Nanobody substitutions against a Chloroflexota HPt domain-containing protein

The target is an HPt domain-containing protein from a Chloroflexota bacterium, and the chain used here may be just one domain of it.

Target sequence: MYVFNISIRVLDNYILRVGILQSMDDFDVEEWAEMQTKYVTHIISEIPKIKAALNSKDYEGLRIFGHNIKGSGGMYGFDDVTDVGFKMESLAKAEDFNSLEAVVGELETIINAKNCK

The site combines a helical surface with neighbouring loops, and the binder is a nanobody.

Starting nanobody sequence: QVQLQESGGGLVQAGGSLRLSCTVSGRTSRPYILGWFRQAAGKGREFVAAMVIPNGTTYHTDSVKGRFTISKDSAKNTMYLQMNSLKPEDTAVYYCAHKRLTFGGGDFDDVDNWGQGTQVTVSS

Computed backbone of the complex, before any changes:
Amino acid sequence: MYVFNISIRVLDNYILRVGILQSMDDFDVEEWAEMQTKYVTHIISEIPKIKAALNSKDYEGLRIFGHNIKGSGGMYGFDDVTDVGFKMESLAKAEDFNSLEAVVGELETIINAKNCK
Amino acid sequence: QVQLQESGGGLVQAGGSLRLSCTVSGRTSRPYILGWFRQAAGKGREFVAAMVIPNGTTYHTDSVKGRFTISKDSAKNTMYLQMNSLKPEDTAVYYCAHKRLTFGGGDFDDVDNWGQGTQVTVSS
Repeated sequence: MYVFNISIRVLDNYILRVGILQSMDDFDVEEWAEMQTKYVTHIISEIPKIKAALNSKDYEGLRIFGHNIKGSGGMYGFDDVTDVGFKMESLAKAEDFNSLEAVVGELETIINAKNCK
Repeated sequence: QVQLQESGGGLVQAGGSLRLSCTVSGRTSRPYILGWFRQAAGKGREFVAAMVIPNGTTYHTDSVKGRFTISKDSAKNTMYLQMNSLKPEDTAVYYCAHKRLTFGGGDFDDVDNWGQGTQVTVSS
């Protein structure tokens, strides 16, 4: 709701004070669940690109993606995504197509299970 | 911009304790990571511990697990590193670090903002 009648000067001061206090403000469980949902949705949206990278044997693209989900998965509360990322990065460095195919399938399975809500 | 100010460093005997503080000011998008790195003389900067804001998940490097505890006081916009059972090898400049957590994030190595550091010296 837009609050007209409040002075711009008063609102500016409030925003500055709230902004400083908000850097570490506690948040509710629903806000965190939304962030986790956005992460899962993002990974789902990347699956077609990862499958295309696999089919074209773009091992460097797979290595980079594996590296990124290794670093991000656990921070969003998904240790299994981190584990898949580690495998994918290692197998892409080794250019092991058959093992990468299995790991991409593993990722799709675990991420789709998190999307069931 | 995020600004970070460390305090609480000093000289302590082996087996002793110190608590470092990092006061955070400015705004950043959520989620993000606050963490501690350290740099011993003549060595590279290494990861010590981190906390994901806002959910509070913590990470520690193996050499400090069980001895160091990361925590926060949201009302004071301050992150803490409680360091117990200190060893001479813990001697270093300790840096507070901030990193925005993106979907394409890698390891903790890509730090967006650093504090100026606080010296911790552990005498034998």

Residues are numbered sequentially along each chain, with no antibody numbering scheme. Every structure and every effect on binding described here comes from computation, and none has been measured.

In the starting model, target M75 is surrounded by the binder's I33, V52, Y59, L101 and F108. In CDR1, R30 forms a salt bridge with target E31, and P31 rests on target W32 and M35. P54 in CDR2 meets target F27, while F103 in CDR3 lies against target K38, Y39, H42 and Y76. Framework N77 adds a hydrogen bond to the backbone of target M24. Each mutant is made from the running best and compared with it, and all substitutions are in the binder.

1. R27->V + T57->F is predicted to stabilize the complex. In CDR2, T57 has no lasting contact with the target, whereas the phenylalanine lies against target G74 and M75. Glycine leaves its backbone exposed and methionine is flexible and nonpolar, so the pair suits a flat aromatic ring. In CDR1, R27 only grazes target G19 and Q22, and valine is just as loosely placed near I20 and Q22 to M24, although binder Y32 now settles against target M24. The ring looks the likelier source of the gain, but the two substitutions are not separated here. Both are carried forward.

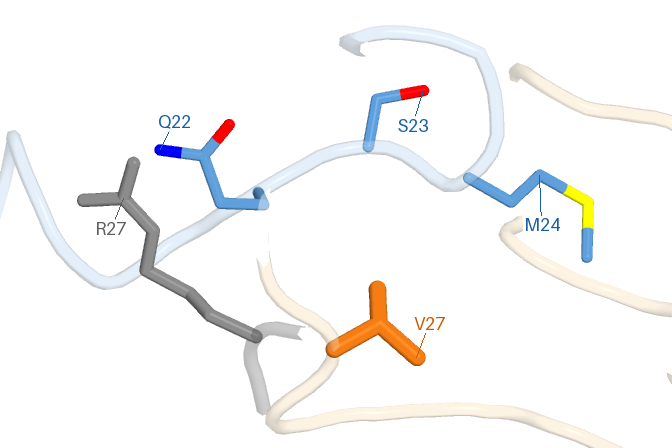
R27->V beside target Q22, S23 and M24, with the old binder laid onto the new pose, the old side chain in gray, the new one in orange and target residues in blue. In every panel, a dashed line is a polar contact in that particular model; the text counts only contacts that most of the models share.

2. P54->L + N55->G + L101->I ranks far worse and is dropped. The model cannot place this mutant reliably, so only the old contacts can be read. In CDR2, P54 sits against target F27 and W32, and N55 touches that tryptophan while hydrogen bonding to the target backbone at G74 and M75. In CDR3, L101 meets target W32, M35 and Y76. Glycine cannot make the asparagine's side-chain bonds, and introducing it while removing the adjacent proline may loosen the loop.

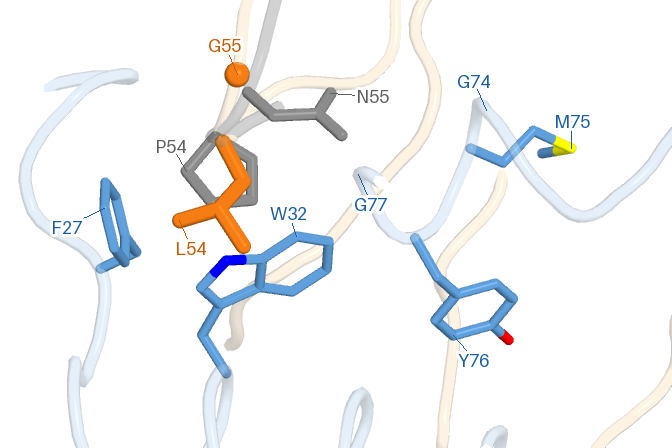
P54->L and N55->G laid onto the earlier design's pose, near target F27, W32, G74 and M75.

3. R30->K + L101->A gives a large predicted loss, again without a dependable pose, and is not kept. Lysine could in principle preserve the salt bridge from R30 to target E31. Alanine, however, is too short to fill the leucine's place against target W32, M35 and Y76, which makes lost hydrophobic packing the more plausible cause.

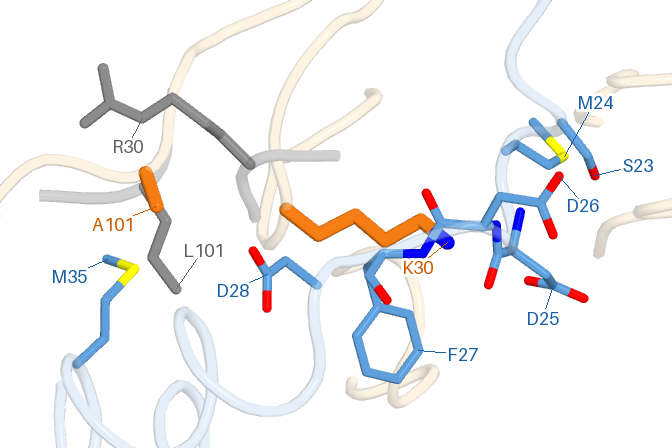
R30->K and L101->A laid onto the earlier design's pose, with target S23 to D28 and M35.

4. G106->E leaves the ranking about where it is. This CDR3 glycine lies at the fringe of target G71 and M75, and glutamate makes fuller contact with the methionine. The new charge finds no salt-bridge partner, which may be why the extra contact brings no clear benefit. The running best keeps G106.

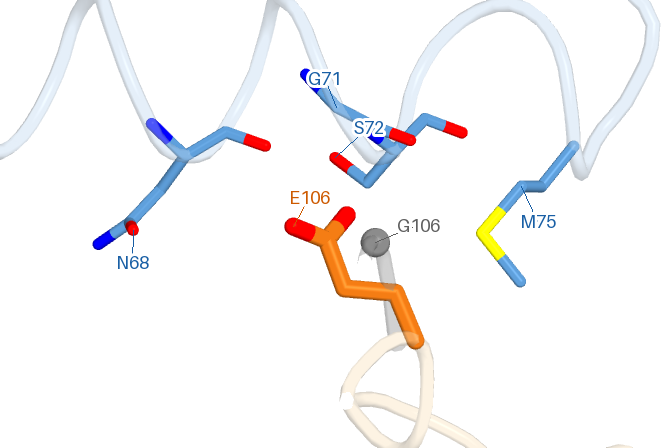
G106->E with target N68, G71, S72 and M75.

5. T102->I is predicted to be roughly neutral and is set aside. In CDR3, the backbone of T102 hydrogen bonds to target Y76, while the isoleucine version loses that bond and only brushes target M35 and Y76. Neither the bond nor the threonine hydroxyl seems essential here.

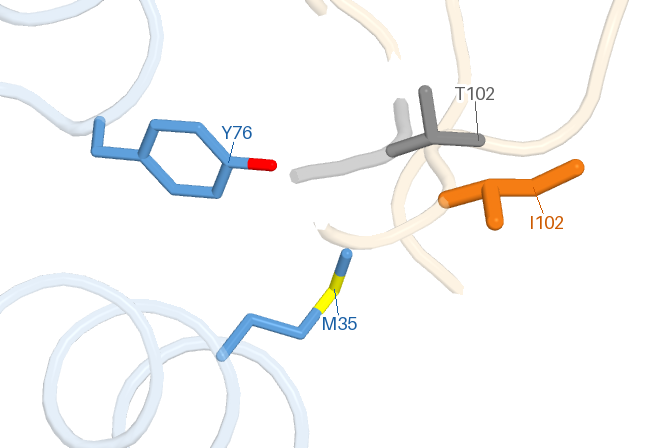
T102->I next to target M35 and Y76.

6. R30->K + I53->T ranks about the same as the running best, and neither substitution is retained. Lysine keeps the salt bridge to target E31, though it loses the arginine's packing against that residue. Position 53 in CDR2 makes only glancing contact with target M24 as either isoleucine or threonine. Since lysine is tolerated here, L101->A becomes the stronger suspect in mutant 3.

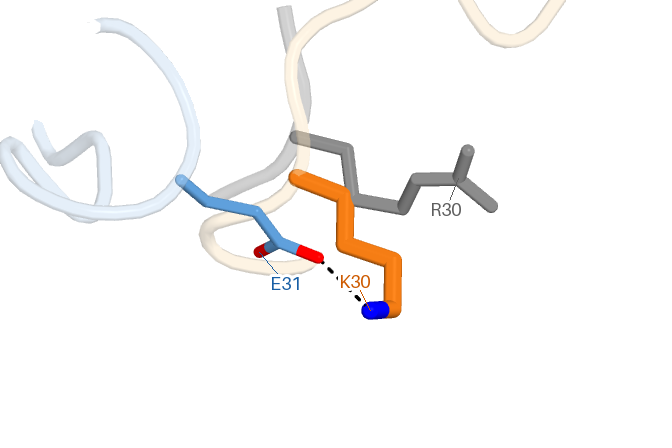
R30->K opposite target E31.

7. Y32->F + P54->V + L101->F + G105->P produces a large predicted gain. F101 keeps the leucine's contacts with target W32, M35 and Y76 and reaches M75 as well, and a patch of aromatic rings and methionines is a natural home for phenylalanine. In CDR1, F32 gives up the tyrosine's hydrogen bond to the backbone of target M24 but lies against both M24 and F27. V54 covers target F27 and W32 as the proline does. P105 has no persistent target contact, where glycine skims target M75, so any effect may come through the shape of CDR3. Elsewhere, binder P31 and I53 gain contact with target F27, the G104 backbone bonds to target Y76, and N55 loses its packing with target W32. Better hydrophobic fit is a reasonable reading, though no single substitution can take the credit. All four enter the running best.

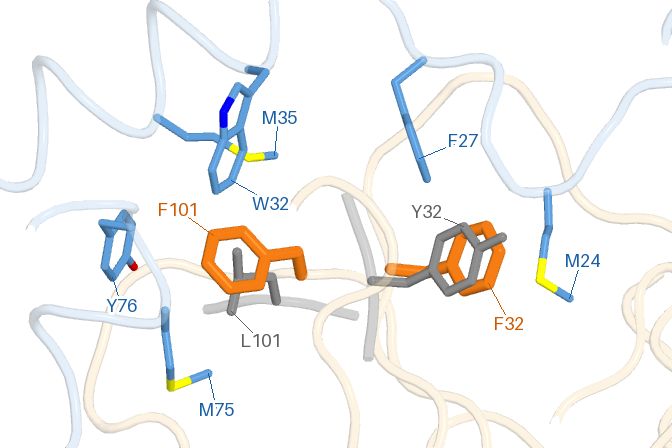
L101->F and Y32->F among target M24, F27, W32, M35, M75 and Y76.

8. S29->R + F32->Y + I53->Q is more likely to bind, by the model, and becomes the running best. In CDR1, S29 already contacts target F27 and D28 and pairs backbone to backbone with D28. Arginine retains these, loses a backbone hydrogen bond to target Q22, and adds a salt bridge to target D26 and a bond to the F27 backbone. Q53 trades the isoleucine's packing against target M24 and F27 for hydrogen bonds to the backbone of M24 and D26. Some other packing goes too: the restored Y32 hardly reaches target M24, binder V24 leaves that methionine, and P31 leaves target F27. This acidic target loop appears to reward long polar side chains enough to cover those losses.

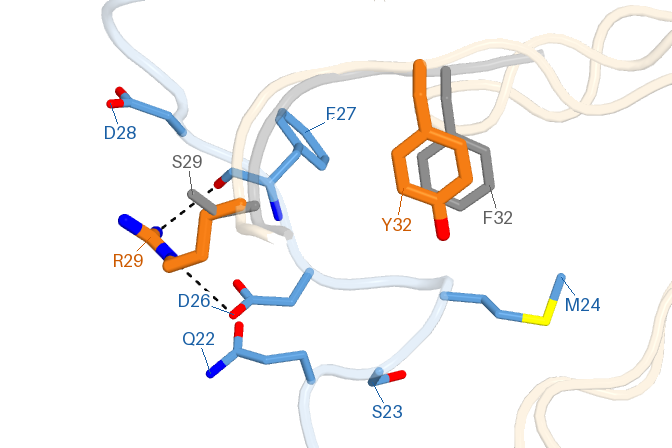
S29->R and F32->Y along target Q22, S23, M24, D26, F27 and D28.

9. P31->L + F57->D + T102->N is predicted to destabilize the complex severely and is discarded. No trustworthy pose emerges. In the running best, P31 fits against target E31, W32 and M35, F57 covers target G74 and M75, and T102 only skims target Y76. Aspartate would bring a charge to a largely nonpolar spot, and leucine may disturb the proline's close fit. Either seems more likely to matter than the change at 102, a position that tolerates isoleucine in mutant 5.

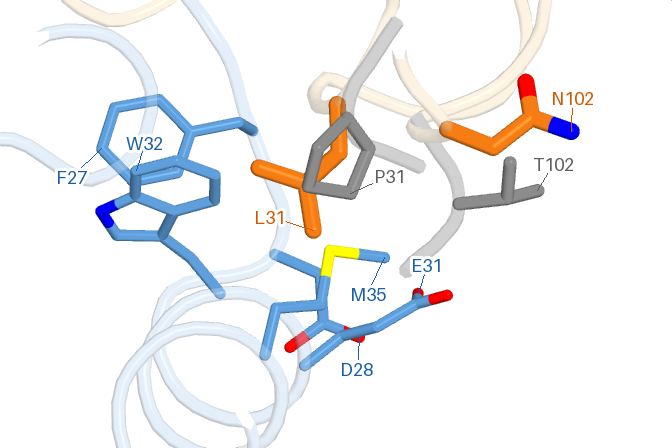
P31->L and T102->N laid onto the earlier design's pose, with target F27, D28, E31, W32 and M35.

10. G104->L ranks better and is carried forward. In the running best this CDR3 glycine has only marginal contact with target Y76. Leucine lays its side chain against target Y39, and its backbone hydrogen bonds to Y76. Binder P105 also comes onto target M75, while F103 cedes its contact with Y39 and R30 loses packing with target E31 but keeps the salt bridge. The gain belongs to this one substitution, probably because it both covers an aromatic surface and steadies a flexible loop.

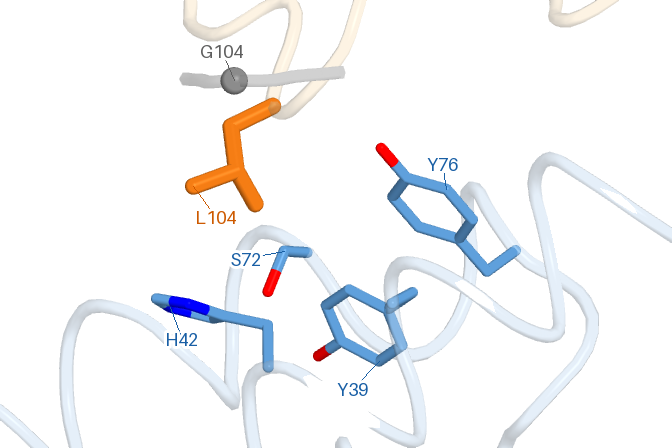
G104->L with target Y39, H42, S72 and Y76.

11. T28->G + V54->A + G106->A comes out as a predicted loss and is not adopted. Position 28 in CDR1 stays peripheral near target Q22, as does 106 near target M75. A54 still touches target F27 and W32, but with less nonpolar surface than valine. Binder R29 loses packing against target D28, while Y32 gains a bond to the target M24 backbone and Q53 gains contact with target F27. Thinner packing at 54 or a more mobile CDR1 could be responsible, but the contacts do not settle it.

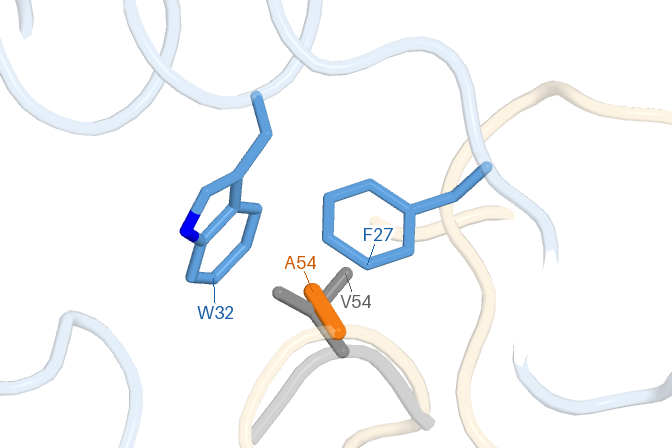
V54->A facing target F27 and W32.

12. R29->S + N55->S + F57->T + F101->L is far less likely to bind, by the model, so the running best stands. S29 keeps the backbone pairing with target D28 but loses the D26 salt bridge and the bond to the F27 backbone. The shorter S55 no longer bonds to the backbone of target G74 and M75. T57 touches and hydrogen bonds to target G74, yet both it and L101 lose contact with M75. Three of the substitutions thus loosen the hold on one methionine. New contacts from binder R30, Y32 and F103 evidently do not compensate.

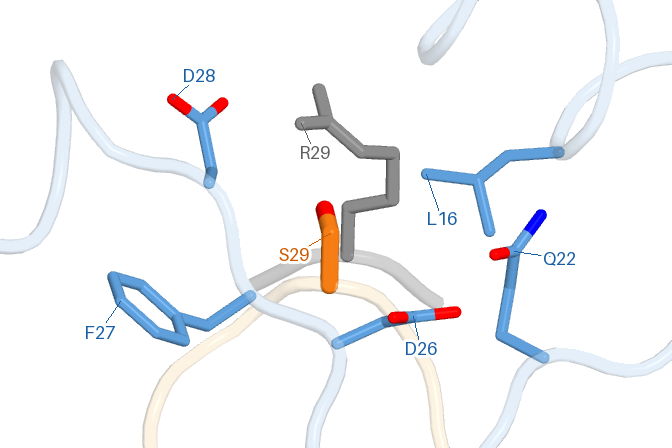
R29->S with target L16, Q22, D26, F27 and D28.

13. R30->G + V54->P + F57->S + R100->D ranks far worse and is rejected. The model finds no convincing arrangement for the pair. Glycine removes the charge that pairs with target E31, and serine removes the ring over target G74 and M75. Proline in place of V54, beside target F27 and W32, is compatible with a defined pose in earlier designs. R100 in CDR3 has no stable target contact, but reversing its charge could alter the loop or the attraction to an acidic site. These effects cannot be disentangled.

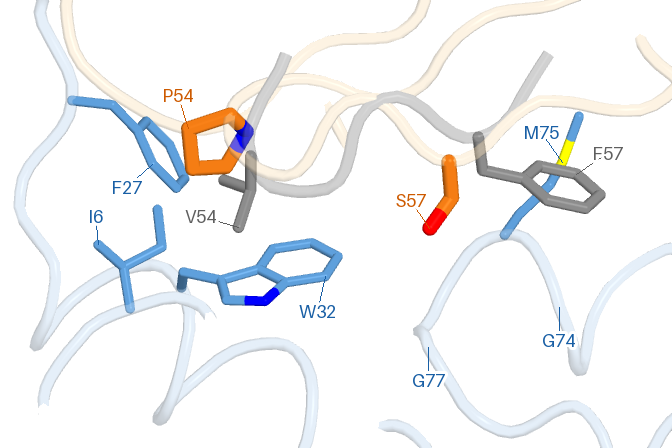
V54->P and F57->S near target F27, W32, G74, M75 and G77.

14. R29->S + N55->S + F57->T brings a large predicted loss and is not kept. This is mutant 12 with F101 left in place, and again the salt bridge to target D26, the asparagine's bonds to target G74 and M75, and the contact between position 57 and M75 disappear. In CDR3, backbone bonding to target Y76 passes from L104 to T102 and F103. These three substitutions are therefore enough for a steep fall even with F101 present, although their individual shares remain unknown.

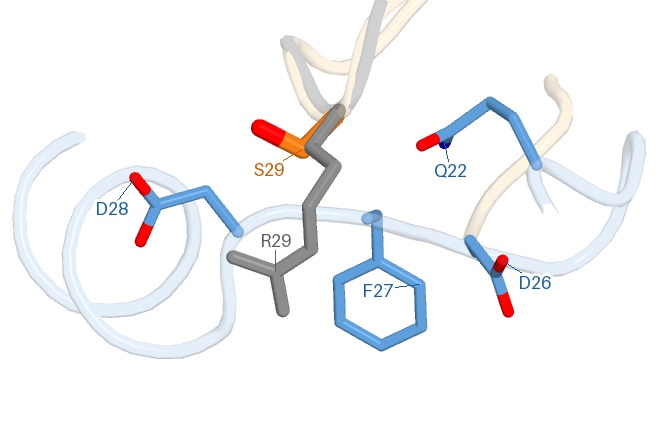
R29->S beside target Q22, D26, F27 and D28.

15. R29->L + Y32->W + V54->M + F101->Y is predicted to destabilize the complex greatly and is dropped. Locally much looks acceptable: binder W32 makes fuller contact with target M24, M54 still meets target F27 and W32, and Y101 keeps the phenylalanine's partners while adding a bond to the target M75 backbone. But L29, now against target L11, Q22 and D26, cannot form the salt bridge. The pose also shifts, and L104 loses both its contact with target Y39 and its bond to Y76. The added bulk may displace the nanobody, at a cost that new local contacts do not repay.

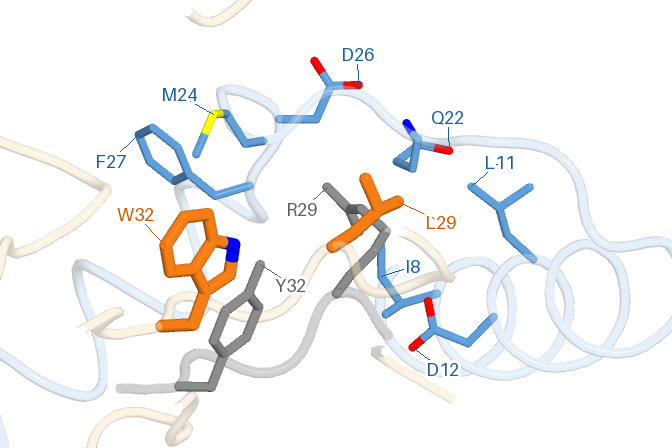
R29->L and Y32->W near target L11, Q22, M24, D26 and F27.

16. R30->L + Y59->S + F101->T + L104->W ranks far below the running best and goes no further. L30 touches target E31 without pairing with its charge, and S59 in CDR2 loses the tyrosine's contact with target M75. T101 retains only a slight touch on target M35 where phenylalanine spans W32, M35, M75 and Y76. W104 reaches target Y39 and H42 but lacks the backbone bond to Y76. Emptying the patch around 101 is probably a major cost, in line with mutant 3, though all four substitutions give something up.

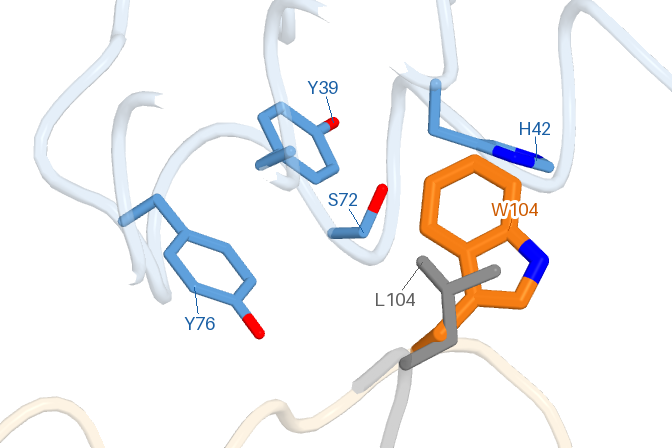
L104->W among target Y39, H42, S72 and Y76.

17. L34->Y makes the design far less likely to bind, by the model, and the leucine stays. At this CDR1 position, tyrosine turns a faint contact with target M24 into real packing, and binder Q53 gains contact with target F27 and a bond to the D25 backbone. Meanwhile R29 loses its salt bridge to target D26 and its packing against D26 and D28. The residue at 34 typically points into the nanobody core, so a larger ring may distort CDR1 and move the arginine.

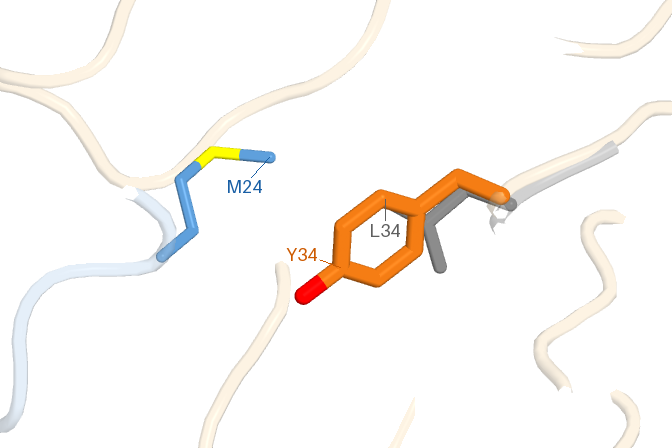
L34->Y next to target M24.

18. R29->M + F57->L + F103->I shows a large predicted loss and is not retained. There is no reliable pose to inspect. Methionine lacks the charge that R29 offers target D26, and aliphatic side chains replace the rings of F57, on target G74 and M75, and F103, on target K38 and H42. Hydrophobic character alone seems insufficient at one or more of these positions.

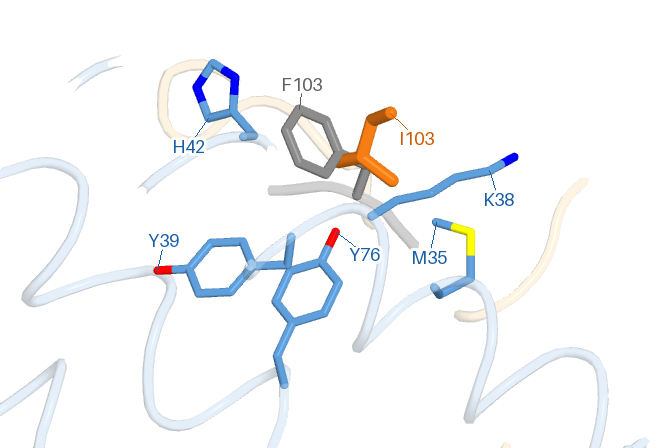
F103->I with target M35, K38, Y39, H42 and Y76.

The best design overall is mutant 10, which ranks far better than the start and has a confidently predicted interface. Relative to the start it carries R27->V + S29->R + I53->Q + P54->V + T57->F + L101->F + G104->L + G105->P.

Final nanobody sequence: QVQLQESGGGLVQAGGSLRLSCTVSGVTRRPYILGWFRQAAGKGREFVAAMVQVNGFTYHTDSVKGRFTISKDSAKNTMYLQMNSLKPEDTAVYYCAHKRFTFLPGDFDDVDNWGQGTQVTVSS

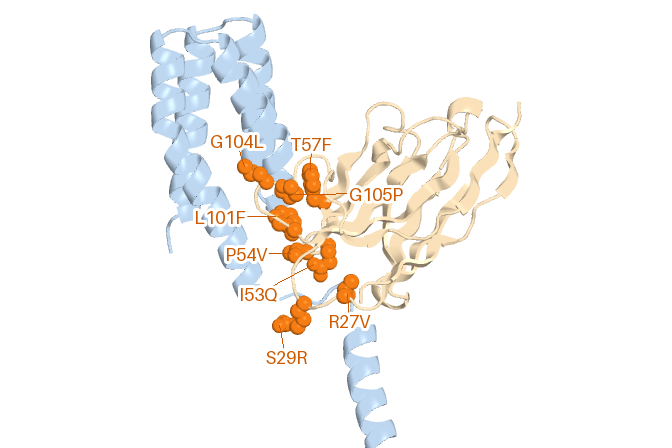
The whole final complex, with the target in pale blue, the binder in pale orange and the side chains that differ from the start as orange spheres.

The predictions favor a binder that closely covers the target's aromatic and methionine-rich surface. That means phenylalanine at 101 against target W32, M35, M75 and Y76, and another at 57 over target G74 and M75, with binder V52, Y59 and P105 also around that methionine. Compact nonpolar residues suit 31 and 54, beside target W32. Leucine at 104 covers target Y39, next to F103 on target K38 and H42. Only the leucine's gain is isolated by a single substitution, and the other preferences are inferred from combinations and contacts.

Around that surface, the predictions favor specific polar partners: arginine at 29 for target D26, a positive charge at 30 for target E31, and amides at 53 and 55 for the exposed target backbone at M24 and D26 and at G74 and M75. Framework K72 and S74 engage target D25, and N77 bonds to the backbone of the same loop. Binder positions 102 and 106 accept the single substitutions tried without clear gain. The model disfavors combinations that shrink 101, replace the ring at 57, shorten 55 or remove the positive charges in CDR1. It also disfavors tyrosine at 34 and bulkier combinations that shift the pose, even when they add contacts of their own.